Mutating an antibody Fv against a putative RNA-binding Zn ribbon-like protein

The target is a putative RNA-binding Zn ribbon-like protein from Oceanospirillales.

Target sequence: MDTPTDAPPASLFVGNNLALDFINTCYGTGEEAQEVFTDDARVLEWLKAAEVVSPSVEIAPEGLMTRAQALRSCAWTALEAAQEGKPAEVSLINEMLAQGQPARSLVWNDEAVAFELEQHRPHHDASGLLAPIAEALVALLTSEQFVYVKQCEAHDCVLLFLDQTKSHRRRWCNMATCGNRMKVAAFRARKKGT

Starting Fv, with heavy (HC) and light (LC) chains each numbered sequentially: VH: QVQLQESGPGLVKPSQTLSLSCTVSGGSITDSLYSWSWIRQYPGKGLEWIGYIQFTGRTFYNPSLKSRITISQHTSENQFSLKLNSVTVADTAVYYCARGLNYFRASAAFGIWGQGTMVTVSS VL: QSVLTQPPSASGSPGQSVTISCTGTSSDIGKYNYVSWYQHHPGKAPKLIISEKSGRPSGVPDRFSGSKSGNTASLTVSGLQAEDEAEYYCSSKADYRTIVFGGGTKLTVL

Predicted starting complex, target first:
Amino acid sequence: MDTPTDAPPASLFVGNNLALDFINTCYGTGEEAQEVFTDDARVLEWLKAAEVVSPSVEIAPEGLMTRAQALRSCAWTALEAAQEGKPAEVSLINEMLAQGQPARSLVWNDEAVAFELEQHRPHHDASGLLAPIAEALVALLTSEQFVYVKQCEAHDCVLLFLDQTKSHRRRWCNMATCGNRMKVAAFRARKKGT
Amino acid sequence: QVQLQESGPGLVKPSQTLSLSCTVSGGSITDSLYSWSWIRQYPGKGLEWIGYIQFTGRTFYNPSLKSRITISQHTSENQFSLKLNSVTVADTAVYYCARGLNYFRASAAFGIWGQGTMVTVSS
Amino acid sequence: QSVLTQPPSASGSPGQSVTISCTGTSSDIGKYNYVSWYQHHPGKAPKLIISEKSGRPSGVPDRFSGSKSGNTASLTVSGLQAEDEAEYYCSSKADYRTIVFGGGTKLTVL
């Protein structure tokens, strides 16, 4: 079987940052634009792949897709505003922070012969499942590293990444793909112009 | 195949409110990939971006027009609308609706346009 | 404020190449590095023909190409054909969430 006809768009984890990986669930340009979050189950799948929701959560709550898409739009707007030195409307981020706070309990683990902190987020609604993303957004937006959030310079790429290289001169979201493609194009353009 | 069609009155008197609708077919105005713009063309002159509405209902307006414009989403009818208050002859133009990408800060590209509707402001 | 500067007219003979300029400032074209071009035949909808990040949309001939240097973007139409006679507009992001257009160029095919 070599032709799945309606395979979902690939989840891309190239942002070097959880908040940026979440924003990058909408990628591509023009007619090639892709939405990773096509239904509630696809959002839950992504959250599990991102390792912010337990694999044991099997049922996506109703409305998870709509809330995830709204949070992504809010996040993108906040990120752009911060880069321009302007305020943004962030009530949705704050709502999810408030509604998704984990319950904490101290429990005894017989196998470890020790007390452990147990944290349990609600998973019966979207805010509980998306709260880790809201926390990642706050962490990114308040970080001194925020100045190193960059957009890929490849012509057909809109992905964002956090440039944690020592030089802070990274230009592409994936050096093995976008970086090589752009270097080859620049070489050919100089050859034709020369 | 996504198509956009403007509708509304072709003649509006000065000081009144211009009201236009854009009907989207073959796609949804709540599609998370896209934003929905109003753009106008003055007679014999260039284009002016009026504003856009995102799939969430959030709006962004041209600062020069912001005090007079309201763009609204009507999801049950798959439409979005423009209201422009206190019109003058200077608001005479062809009005277009257009679709752009929701993360358009990467480009100012409008890939799908309506056919346009002429609005004349005259006594 | 807004207006990207384009020549009001341009012309060429069939088969030739014509270049249309679009000049902005360091606050728009020079800052955002994303310029789009539209072809507009009277009585029809504008048609996106070039976007830096989107490239040429499906159905647009490869004889249309765009480039940018500093604050100036250029549209080149090679192999000029009679149907290329139209108005051409550029657009760019300017300032936070503002989009601006050029004044338009009337291209005549001689």

All structures and binding effects here are computed predictions, not measurements.

1. What does HC N102->P do? This CDR-H3 asparagine only grazes target S73 and W76. Result: The mutation is predicted to be harmless but no help, so the starting design remains the baseline. Proline touches target G30 and A33, and HC R105 gains contacts while HC L33, L101 and Y103 each lose one. The changes may simply cancel.

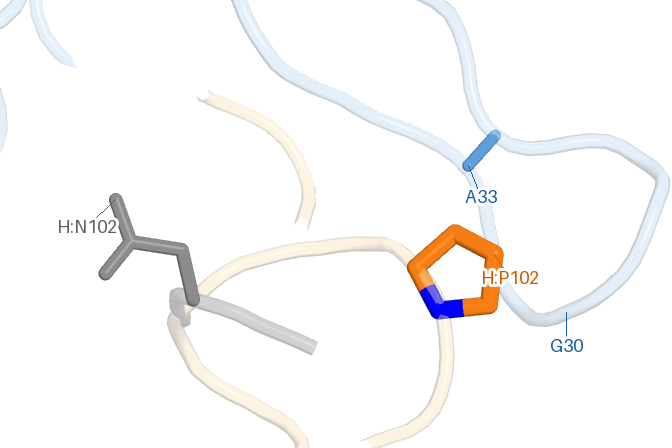
HC N102->P overlaid near target G30 and A33, with the old side chain gray, the new one orange and target residues blue. Throughout, dashed lines are the polar contacts of just the one model drawn; the text counts only contacts that most of the models share.

2. How does HC A106->R fare? This CDR-H3 alanine has no consistent contact with the target. Result: The variant is a far poorer predicted binder and is dropped. It has no reliable placement on the target, so the cause is uncertain; a long, charged side chain may not fit here.

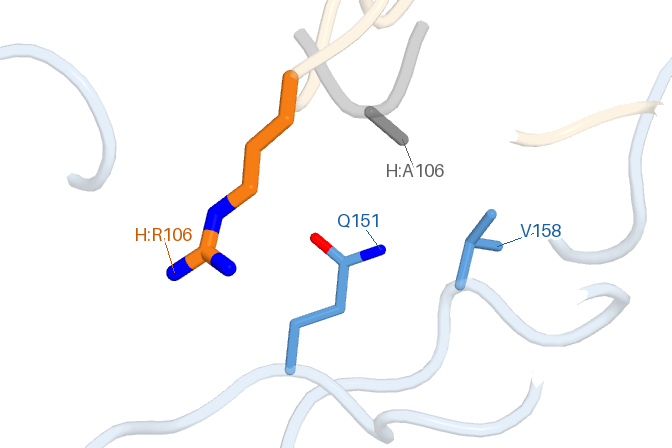
HC A106->R with target Q151 and V158.

3. What about LC E52->H with LC S58->Y? In CDR-L2, E52 brushes target H155 and S58 brushes target E31. Result: The pair comes out far behind in the prediction. No dependable complex emerges. Removing a negative charge or adding a bulky ring could be responsible, but the two cannot be separated.

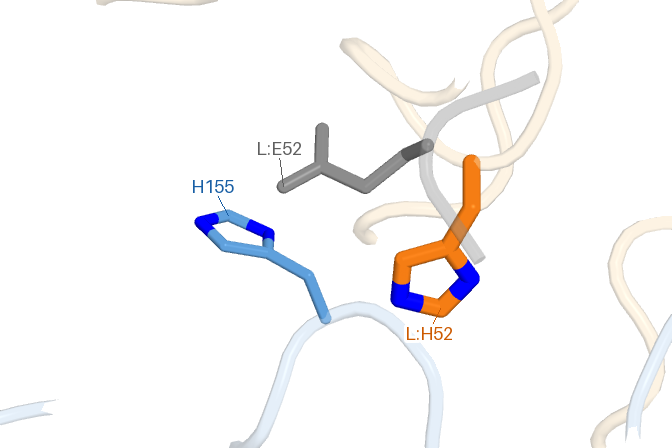
LC E52->H beside target H155, overlaid on the baseline pose.

4. What follows from HC G111->D and LC Y32->D? HC G111 in CDR-H3 makes no regular target contact, while LC Y32 in CDR-L1 hydrogen bonds to target E84. Result: This variant is predicted to bind much worse. Its position on the target is unresolved. Aspartate might repel E84, or replacing glycine might strain CDR-H3; neither mutation is tested alone.

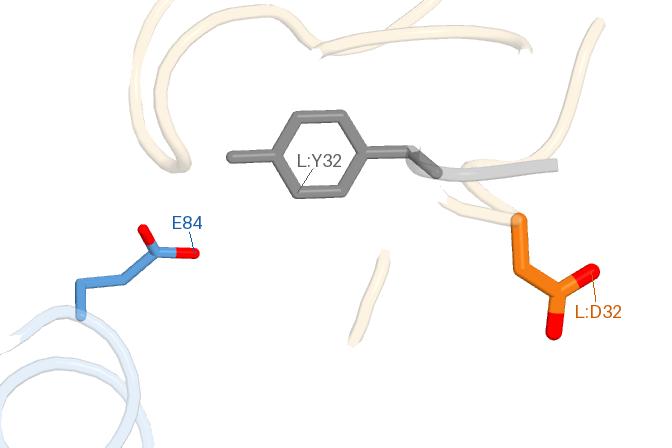
LC Y32->D beside target E84, overlaid on the baseline pose.

5. How do LC I29->V and LC K53->R perform? I29 in CDR-L1 has no stable target contact. K53 in CDR-L2 hydrogen bonds to the backbone of target C152, A154 and C157, and through its own backbone to target T29. Result: The variant is a better predicted binder, and both mutations join the baseline. V29 makes no lasting contact either, and R53 keeps only the C152 bond. HC R105 replaces LC R97 in a salt bridge to target E80. These contacts do not explain the gain, and neither mutation can claim it alone.

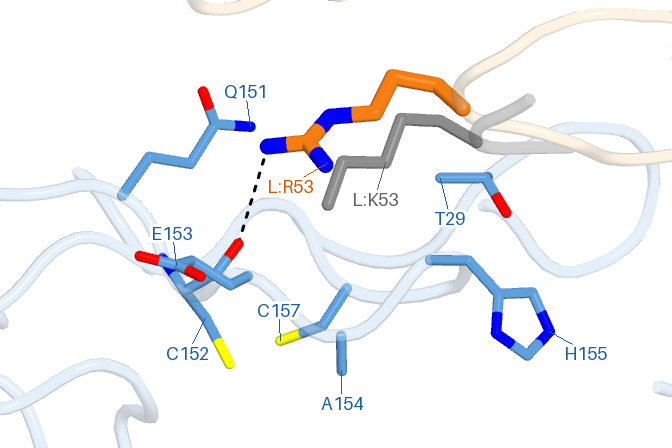
LC K53->R with target T29, Q151 to H155, and C157.

6. What happens with HC S32->L? This CDR-H1 serine hydrogen bonds to target E35 and rests against target Q69. Result: The mutation is predicted to be very harmful and is discarded. No convincing binding arrangement is found. Leucine's side chain cannot hydrogen bond and may be too large for this polar spot.

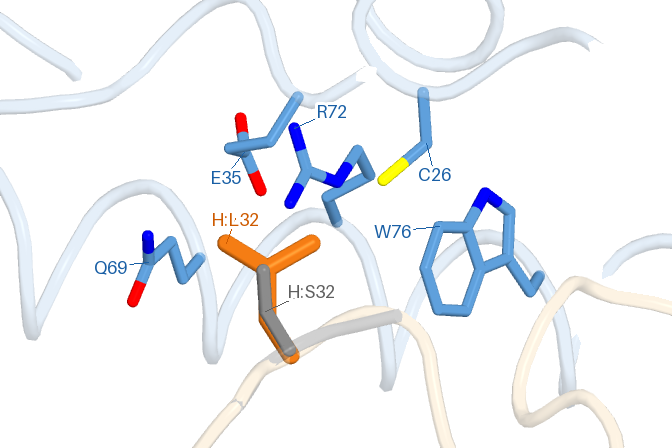
HC S32->L overlaid on the baseline pose, among target C26, E35, Q69, R72 and W76.

7. Where does HC Y103->I lead? This CDR-H3 tyrosine lies against target C26, Y27, G28, W76 and V158, and hydrogen bonds to the G28 backbone. Result: The variant is superior by the score and becomes the baseline. Isoleucine holds no consistent target contact, while LC K31 gains a salt bridge to target E84. Perhaps the smaller side chain lets the Fv settle more comfortably, though the contacts leave the reason open.

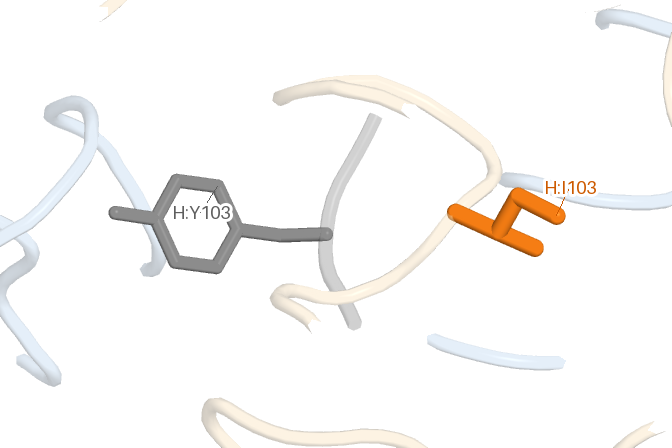
HC Y103->I in overlay, with no target residue close enough to draw.

8. What is the effect of LC Y96->H? This CDR-L3 tyrosine touches target T77, E80, A81, E84 and K86, and its backbone hydrogen bonds to E84. Result: The variant is predicted to bind worse, so tyrosine stays. Histidine adds a hydrogen bond to E84 but loses T77 and K86, and the LC K31 salt bridge disappears. A smaller, more polar ring probably covers this helix end less well.

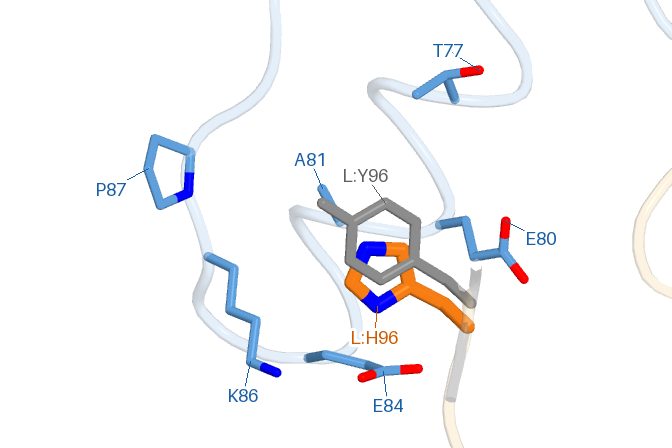
LC Y96->H with target T77, E80, A81, E84, K86 and P87.

9. And LC Y96->F? This removes just the hydroxyl from the same tyrosine, which spans target T77 to K86. Result: The prediction is about level, and the baseline stands. Phenylalanine loses T77 and the backbone hydrogen bond but keeps E80, A81, E84 and K86. Alongside histidine, this suggests that a large, mostly nonpolar ring matters more than hydrogen bonding here.

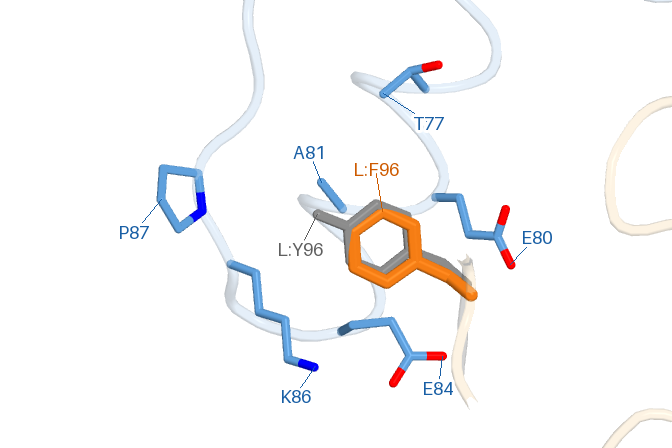
LC Y96->F with target T77, E80, A81, E84, K86 and P87.

10. How does HC Q54->N compare? This CDR-H2 glutamine hydrogen bonds to target S73, and asparagine is one carbon shorter. Result: The variant is far inferior by the score and is set aside. The S73 bond survives, but HC F60 leaves target T77, and LC Y96 loses its hold on target E84. Reaching S73 with a shorter side chain may pull the Fv out of position.

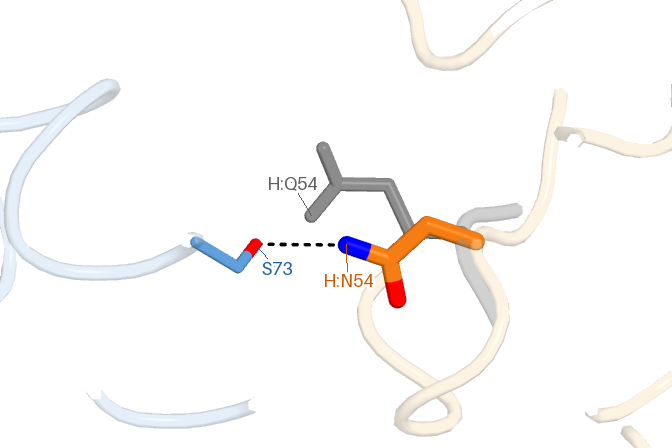
HC Q54->N with target S73.

11. What comes of HC S32->Q with HC L101->Y? S32 meets target E35 and Q69, while L101 in CDR-H3 leans on target T29. Result: Together they make a much poorer predicted binder. The Fv finds no trustworthy docking position. Crowding at position 32 would also fit the leucine outcome, but Y101 could be responsible instead.

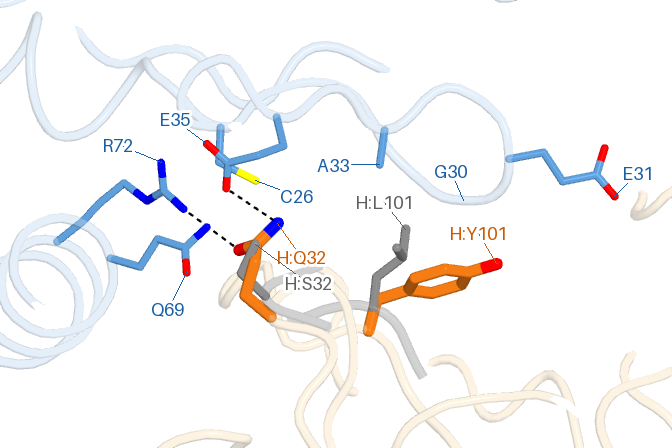
HC S32->Q and L101->Y with target C26, G30, E31, A33, E35, Q69 and R72.

12. What does HC R105->P change? In the baseline, this CDR-H3 arginine sits against target W76. Result: The variant falls far behind in the prediction, so arginine stays. Its binding geometry is uncertain. Proline removes a positive charge near acidic target E80 and restricts the loop backbone, and either could matter.

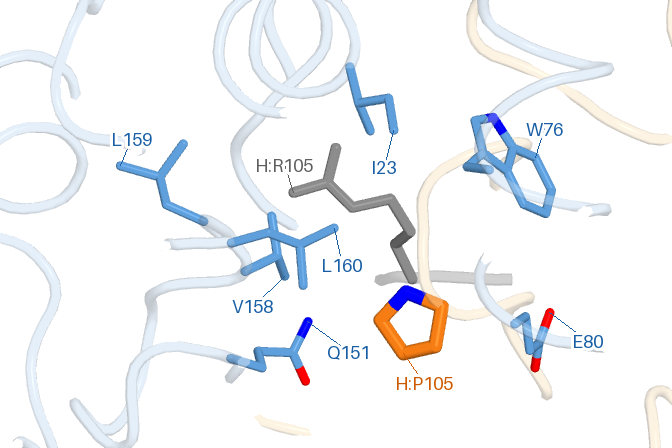
HC R105->P with target I23, W76, E80, Q151 and V158 to L160.

13. How does LC G30->L turn out? This CDR-L1 glycine makes no sustained target contact. Result: The mutation is predicted to be helpful and enters the baseline. Leucine has no lasting contact either, but HC R58 now touches target E89, the HC R105 backbone bonds to target E80, and LC R53 touches target H155. The LC K31 salt bridge is lost. The benefit seems indirect, perhaps through loop shape.

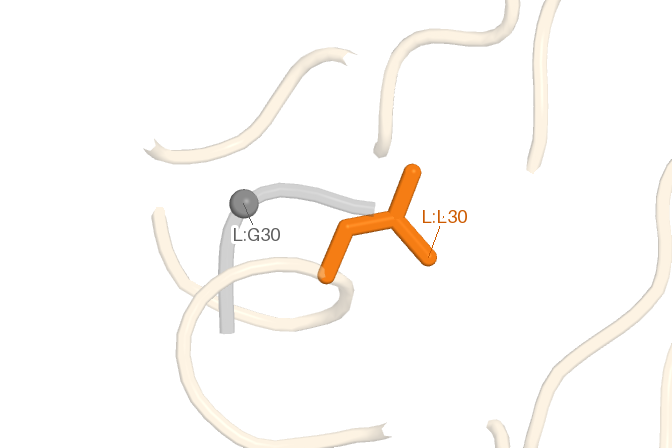
LC G30->L, with no target residue close enough to draw.

14. What about LC K93->N? This CDR-L3 lysine forms a salt bridge with target E80. Result: The variant is predicted to bind worse and is not kept. Asparagine loses that contact, and despite some new contacts elsewhere, HC S32, F55 and T56 slip from target Q69, S73 and A70, respectively. The charge pair probably helps anchor the Fv along this helix.

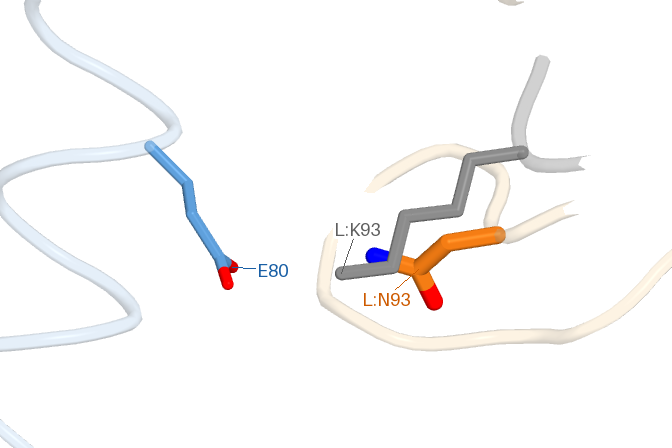
LC K93->N with target E80.

The best design is variant 13, carrying HC Y103->I and LC I29->V, G30->L and K53->R. It is predicted to bind far better than the start, with moderate confidence in the modelled interface.

Final sequence: VH: QVQLQESGPGLVKPSQTLSLSCTVSGGSITDSLYSWSWIRQYPGKGLEWIGYIQFTGRTFYNPSLKSRITISQHTSENQFSLKLNSVTVADTAVYYCARGLNIFRASAAFGIWGQGTMVTVSS VL: QSVLTQPPSASGSPGQSVTISCTGTSSDVLKYNYVSWYQHHPGKAPKLIISERSGRPSGVPDRFSGSKSGNTASLTVSGLQAEDEAEYYCSSKADYRTIVFGGGTKLTVL

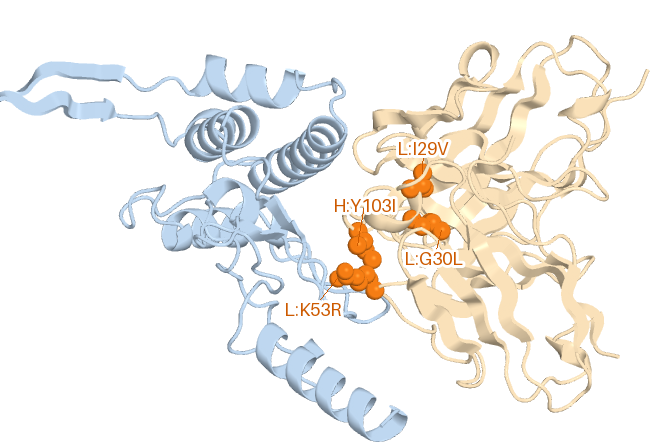
The final complex, with the target pale blue, the binder pale orange and mutated side chains as orange spheres.

What does this target want? Along its helix from Q69 to E84, the predictions favor a small polar residue at HC 32, glutamine's reach at HC 54, arginine at HC 105, a positive charge at LC 93 facing target E80, and tyrosine or phenylalanine at LC 96.

At the target loop from C152 to V158, the final model has LC R53 bonding to the backbone of C152, A154 and C157, as the original lysine did. HC I103, favored over tyrosine, now touches target V158. Leucine is favored over glycine at LC 30, apparently without touching the target.

The predictions argue against leucine at HC 32, arginine at HC 106, proline at HC 105, histidine at LC 96, shortening HC Q54 and removing the LC K93 charge. They also disfavor the pairs in variants 3, 4 and 11, without showing which member is responsible.